# Substitutions in a minibinder against a methyl-accepting chemotaxis protein

The target was a methyl-accepting chemotaxis protein from Alphaproteobacteria.

Target sequence: MIETLFASMEIPEACLLDKPVYKKMFLDNAELDQTDKKALSEDVDRIRWRYTLKPETINIRPFQDDTHDYPEVAILSIELSTSKRARRIAAFMHRAIPYPLILVFEHEGKLSIVVAEKRINQADKSKMVILDRWQTEWFDPRRANASISAFLDAIALHRLPGTNFYALYEAFQAQIIQLVSSERTGAFAPVQIEASKAHAEALKEIDRLEREIAELKSTLKGERQMGRKITLNSQIRARKDAILALEARLQLND

Starting binder sequence: MSEEERELVRVLFKAAVLLLQKRPFSPELKEQLREFLKKEEDPSGRIVLLKLVINTGDSMDKKERISIAKSAADQIAKYDPETAEELRKKIEEQ

The two are predicted to dock like this:
């Protein structure tokens, strides 16, 4: 199942690591609160470091400037007993591993892929800041619809920029963003980095608007005054209309 | 313990001590860390080496320096428990 994803990526065999990662590693390398510790203990069955993309194993150079340090790319798999806290687990695993990381969650025969841009914290240069974290919906790579099939074709590493690991990771992230976008548009299409960034901004704004709608609906549920109900419904409608406009922008490839 | 493992222990100990002292790594030390990173297959060892390789500033707070030094001690302990204990004592003095 997960091997179908890795085969589609066409990862050089020299990049294979395939070592167990013990939960203690995250306890020691991330600041976990009590909920994080519970999620790690109860929800995570197995963690494996599947691949490391290194300059000598894939012939791609590291990248470093004053805001990014991309010496290699790690690919980890995480088997979950429940998907309930997967986003929380992704967050602390990205904090614990201070360089470019692709997480692949497995749960009940499906996968979810997580990527995150990491930048050097300008206020404390010993720390990394996670700017954006992108996570796909759950899918079975063996039962691919048209969008998933197109995505799996687009992530073959030889099709992505090989200038350096930042370019490679950014391009992979762009394909993740396009897959997430396809969940709203109905079709996956790979796009250039600039269009992918525009889609990312639209998706973030859609998420913000959906949270605001959920808050307005919660407020509406408890509202007794007719005039306030009318105002709340108008605010919900305006936000739904803005989401529709943003979704139309996700269909633009330029 | 092989000669390569002894060298790894020396490099990790040196880097951890410099980190605790808030002193910069020499270009030679950074290159040694990168060479060991290329070869390291153990995930916990990889994370320690990566944190040392991407060490980007003297603005690192004391808590993070201690955390990385503790991880280096754990890695050293796999090969040389006495050297790991020496490092742990230095960490406690912070």
């Amino acid at each position: 199942m997960i091997e179908t994803l890795f085969a589609s990526m066409e990862i050089p065999e020299a990049c294979l690591l395939d070592k167990p990662v013990y939960k203690k590693m995250f306890l020691d390398n991330a600041e976990l609160d009590q909920t994080d510790k519970k999620a790690l203990s109860e929800d995570v069955d197995r963690i494996r470091w599947r691949y490391t993309l290194k300059p000598e194993t894939i012939n791609i150079r590291p990248f470093q400037d004053d805001t990014h340090d991309y010496p290699e790319v790690a690919i980890l798999s995480i088997e979950l007993s429940t998907s309930k806290r997967a986003r929380r687990i992704a967050a602390f695993m990205h904090r614990a591993i201070p360089y470019p990381l692709i997480l692949v969650f497995e749960h009940e025969g499906k996968l979810s892929i997580v990527v995150a841009e990491k930048r050097i914290n300008q206020a404390d240069k010993s720390k990394m800041v996670i700017l954006d974290r992108w996570q796909t919906e759950w899918f079975d790579p063996r039962r691919a619809n048209a969008s998933i099939s197109a995505f799996l074709d687009a992530i073959a590493l030889h099709r992505l920029p090989g200038t350096n690991f930042y370019a490679l990771y950014e391009a992979f992230q762009a394909q993740i963003i396009q897959l997430v976008s396809s969940e709203r548009t109905g079709a996956f299409a790979p796009v250039q980095i600039e269009a992918s960034k525009a889609h990312a901004e639209a998706l973030k704004e859609i998420d913000r608007l959906e949270r605001e709608i959920a808050e307005l609906k919660s407020t509406l549920k408890g509202e007794r005054q007719m005039g306030r109900k009318i105002t709340l419904n108008s605010q919900i409608r305006a936000r739904k209309d803005a989401i529709l406009a943003l979704e139309a922008r996700l269909q633009l490839n330029d | 313990m092989s000669e390569e493992e002894r060298e790894l222990v020396r490099v990790l100990f040196k880097a951890a001590v410099l980190l605790l002292q808030k002193r910069p790594f020499s270009p030679e030390l950074k290159e040694q860390l990168r060479e060991f990173l290329k070869k390291e297959e153990d995930p916990s060892g990889r994370i320690v080496l990566l944190k040392l390789v991407i060490n980007t500033g003297d603005s690192m707070d004391k808590k993070e320096r201690i955390s990385i030094a503790k991880s280096a001690a754990d890695q050293i302990a796999k090969y040389d428990p006495e050297t790991a204990e020496e490092l742990r004592k230095k960490i406690e003095e912070q």

All structures and binding effects were predicted by computer rather than measured.

## Design 1: Glu64Ser

Glu64, in binder helix 4, only grazed target Ser126. With serine there, the design ranked better than the starting sequence and became the template, the basis for further substitutions and comparisons. Ser64 hydrogen-bonded to target Asp124, which probably favored a small hydroxyl neighbor over another carboxylate.

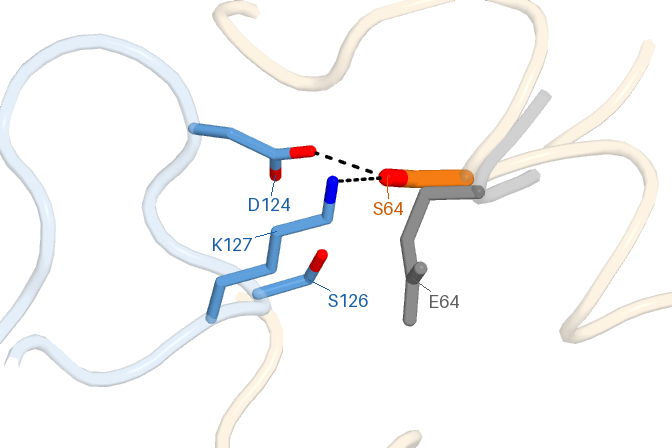
Glu64Ser, with the old side chain gray, the new one orange, and target Asp124, Ser126 and Lys127 blue. Throughout, dashed lines are the polar contacts of just the one model drawn; the text counts only contacts that most of the models share.

## Design 2: Gly57Ala

Alanine replaced Gly57, a binder loop residue with no consistent target contact. The substitution was computed to be unfavorable. The binder could not be placed reliably, so contacts offered no explanation. The loop may need a backbone conformation that glycine adopts more easily.

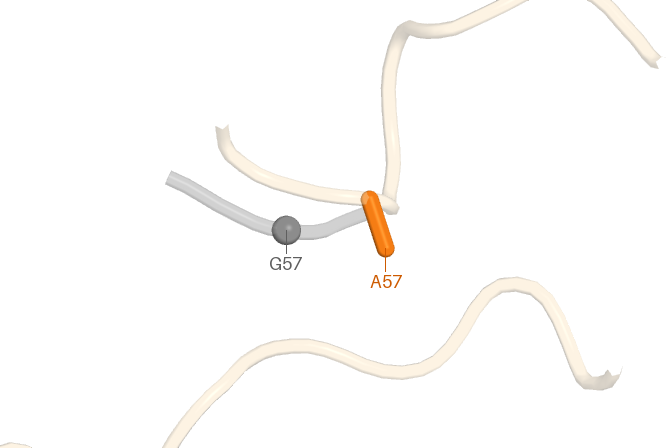
Gly57Ala, with no target residue near enough to draw.

## Design 3: Ile54Arg and Ile68Leu

Ile54, in binder helix 3, rested against target Pro98 and Met128, while Ile68, in helix 4, brushed target Ser126. Changed to arginine and leucine respectively, they gave a design that ranked far better and became the template.

Arg54 lay against target Asp69 and Tyr99, forming a salt bridge with Asp69 and a hydrogen bond to the Pro98 backbone. Leu68 made no stable contact, and binder Arg46 lost its packing against target Trp49. Arginine's reach and charge offered a plausible explanation, although this design alone could not separate the two substitutions.

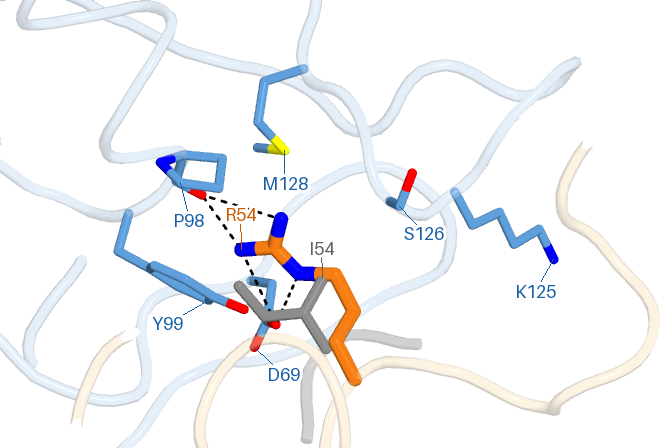
Ile54Arg among target Asp69, Pro98, Tyr99 and Met128.

## Design 4: Pro43Tyr

Pro43, in binder helix 3, nestled against target Lys19, Val21 and Trp49. The tyrosine variant was predicted to bind more weakly than the template. Tyr43 still touched Val21 and Trp49 and hydrogen-bonded to the backbone of target Pro20. Contacts appeared farther along the helix, but binder Lys38 lost its hydrogen bond to target Lys54, and binder Glu41 left target Leu17. The large ring probably shifted the binder.

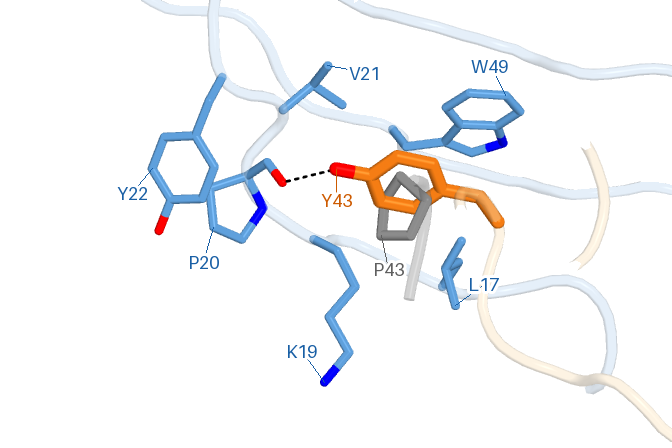
Pro43Tyr beside target Lys19, Pro20, Val21 and Trp49.

## Design 5: Lys51Phe

Lys51, in binder helix 3, hydrogen-bonded to target Asn29, touched target Pro98, and bonded through its backbone to target Tyr99. Phenylalanine here ranked far worse. Its ring met target Asn29, Ala96 and Pro98, but both hydrogen bonds disappeared, and nonpolar packing apparently could not compensate.

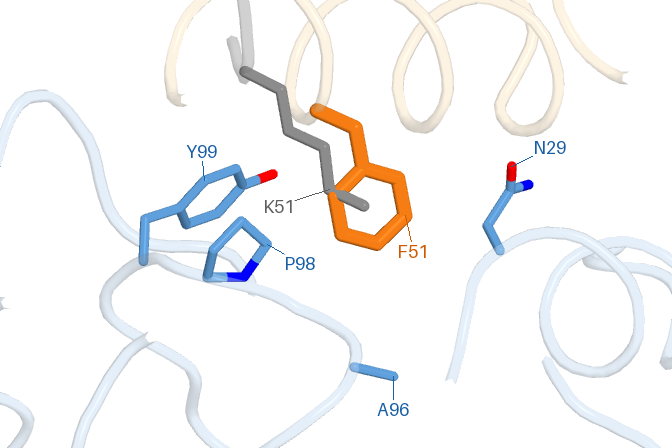
Lys51Phe with target Asn29, Ala96, Pro98 and Tyr99.

## Design 6: Glu41Gly and Arg54Glu

Glycine replaced Glu41, a binder loop residue touching target Leu17, and glutamate replaced Arg54, the partner of target Asp69. The pair was computed to be strongly unfavorable, and no reliable complex emerged. Glutamate could have repelled Asp69, and glycine could have loosened the loop, but their effects were not separated.

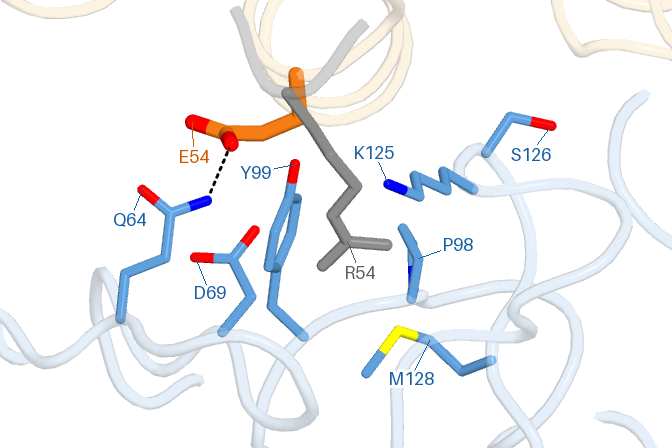
Arg54Glu with target Gln64, Asp69, Pro98 and Tyr99.

## Design 7: Lys38Arg

Lys38, in binder helix 2, hydrogen-bonded through its backbone to target Lys54. Exchanging it for arginine gave a design that ranked worse. Both that bond and the positive charge remained, so the contacts did not explain the result.

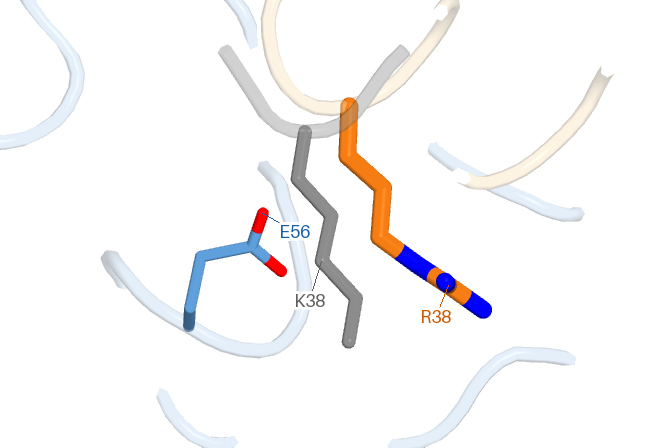
Lys38Arg near target Glu56.

## Design 8: Arg54Leu

Leucine replaced binder Arg54, which engaged target Asp69, Tyr99 and the Pro98 backbone. This design was predicted to bind much more weakly. Leu54 touched target Asp69, Pro98 and Met128 but could form neither the salt bridge nor the hydrogen bond. Those losses seemingly outweighed gains elsewhere, including a salt bridge between binder Lys38 and target Glu56.

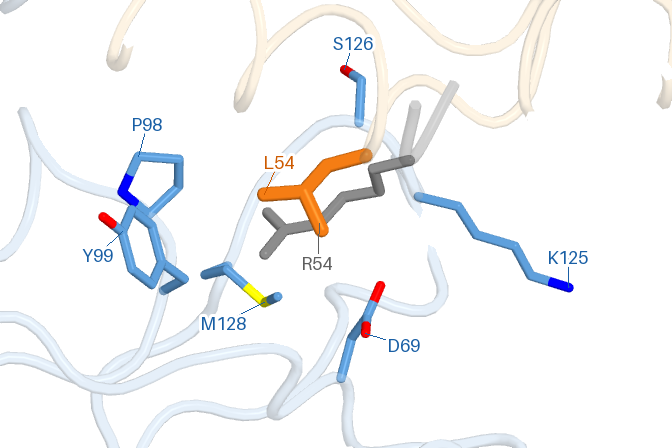
Arg54Leu with target Asp69, Pro98, Tyr99 and Met128.

## Design 9: Asp61Ser

Asp61, in a binder loop, held its negative charge close to that of target Asp124. Serine was computed to be favorable, and this design became the template. Ser61 hydrogen-bonded to Asp124 through both backbone and side chain. Nearby, binder Ser59 gained a backbone-to-backbone bond with target Lys125, and binder Ser64 bonded to target Ser126. Removing the repulsion probably let the two loops settle together.

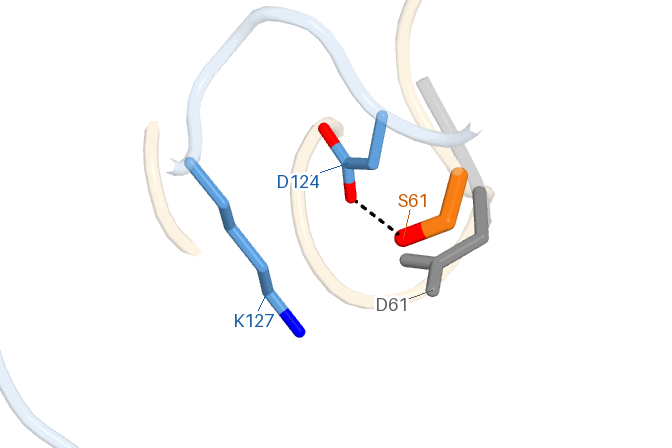
Asp61Ser beside target Asp124 and Lys127.

## Design 10: Pro43Trp

Tryptophan took the place of binder Pro43, which sat against target Lys19, Val21 and Trp49. The design ranked far worse than the new template. Trp43 reached target Val21, Met25, Trp49, Leu76 and Ile97, yet binder Ile47 lost contact with Trp49, and binder Ser61 and Ser64 lost some hydrogen bonding. Accommodating the bulky ring appeared to disturb even distant parts of the interface.

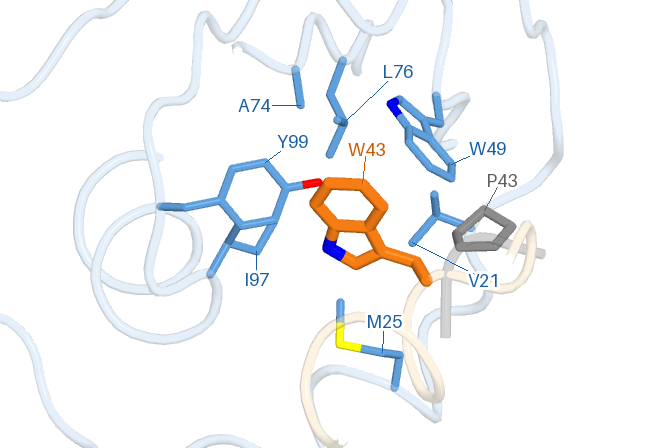
Pro43Trp among target Val21, Met25, Trp49, Leu76 and Ile97.

## Design 11: Arg54Leu on the Ser61 template

In this template, binder Arg54 bonded to target Asp69 and the Pro98 backbone while lying against target Tyr99 and Met128. Leucine was again computed to be strongly unfavorable. It made only packing contacts, with Asp69 and Pro98, and binder Ser64 lost its bond to target Ser126. The improved loop apparently could not substitute for arginine's polar interactions.

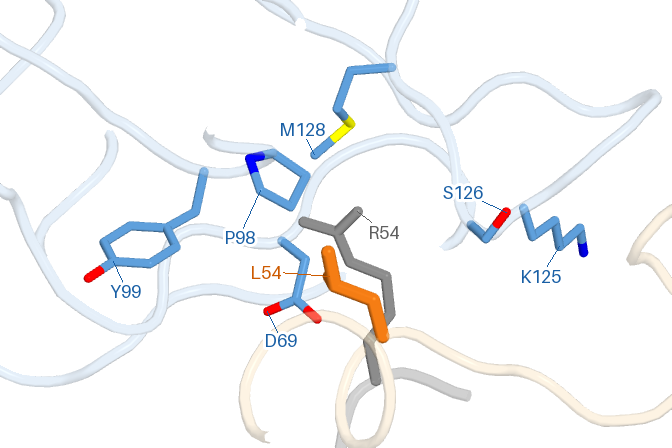
Arg54Leu near target Asp69, Pro98, Tyr99, Ser126 and Met128.

## Design 12: Leu68Ile

Binder Leu68, which lacked a lasting target contact, was returned to isoleucine. The design ranked about the same, and the template kept leucine. Ile68 skimmed target Ser126, and new polar contacts from binder Arg54 and Lys63 brought no clear benefit. This indifference suggested that Ile54Arg had supplied the gain in design 3.

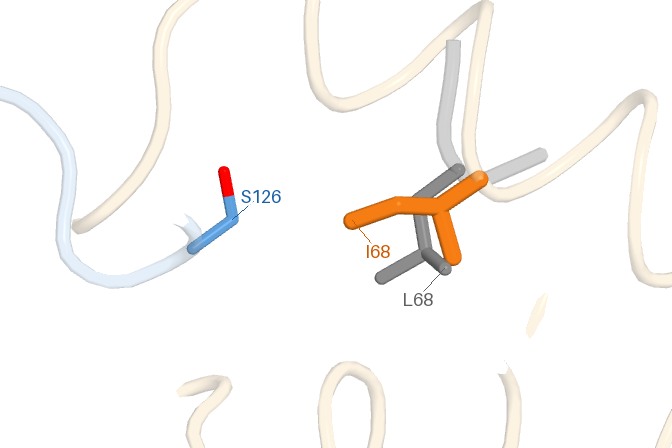
Leu68Ile beside target Ser126.

## Design 13: Lys51Arg

Arginine replaced binder Lys51, which contacted target Asn29, Pro98 and Tyr99. The variant was predicted to bind more weakly. Arg51 kept the hydrogen bond to Asn29 and added one to the backbone of target Ala96, but lost both packing and backbone bonding with Tyr99. Phenylalanine had also lost that bond, suggesting that lysine's slender, amine-tipped chain best satisfied Asn29 and Tyr99 together.

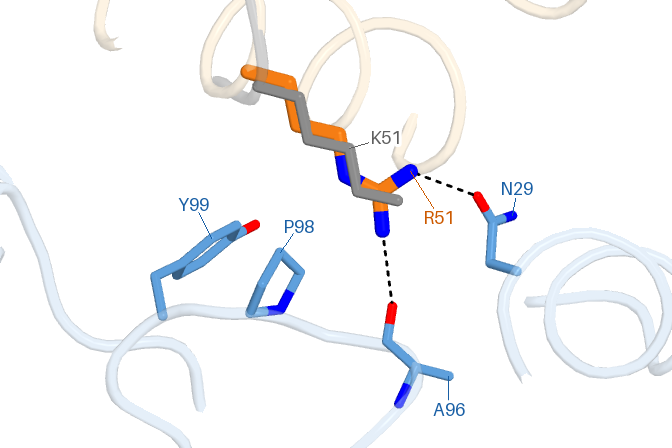
Lys51Arg with target Asn29, Ala96, Pro98 and Tyr99.

## Design 14: Pro43Leu

Binder Pro43, in contact with target Lys19, Val21 and Trp49, was changed to leucine. The design ranked worse. Leu43 met target Val21, Met25, Trp49 and Ile97, while neighboring contacts rearranged: binder Ile47 left target Trp49, and binder Leu50 left target Glu72. Like tyrosine and tryptophan, leucine lost touch with Lys19. Proline's compact, rigid ring probably fitted this site better than any of these larger side chains.

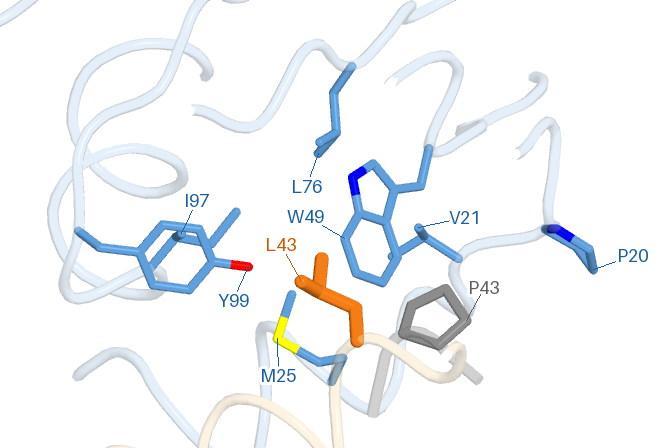
Pro43Leu among target Val21, Met25, Trp49 and Ile97.

## What the predictions favor

Design 9 was the best overall. It carried Ile54Arg, Asp61Ser, Glu64Ser and Ile68Leu, ranked far better than the starting sequence, and had a confidently predicted interface.

Final binder sequence: MSEEERELVRVLFKAAVLLLQKRPFSPELKEQLREFLKKEEDPSGRIVLLKLVRNTGDSMSKKSRISLAKSAADQIAKYDPETAEELRKKIEEQ

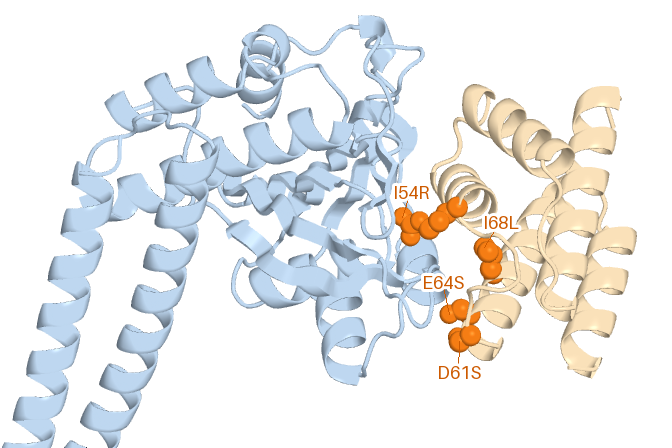
The final complex, with the target pale blue, the binder pale orange, and side chains that differ from the start as orange spheres.

Binder helix 3 carried the center of the modelled interface. The predictions favored arginine at position 54, to reach target Asp69 and the Pro98 backbone, lysine at 51, beside target Asn29 and Tyr99, and proline at 43, against target Lys19, Val21 and Trp49. Binder Ile47 and Leu50 added packing, and Arg46 paired with target Glu72, although these three were never varied.

Facing the target loop around Asp124, small, neutral hydrogen-bonding serines were preferred to acids at binder positions 61 and 64. The predictions also favored keeping binder Gly57 and Lys38, whereas position 68 accepted leucine or isoleucine. They disfavored extra bulk at 43, a phenyl ring or arginine at 51, and nonpolar side chains at 54, even where those substitutions created new contacts.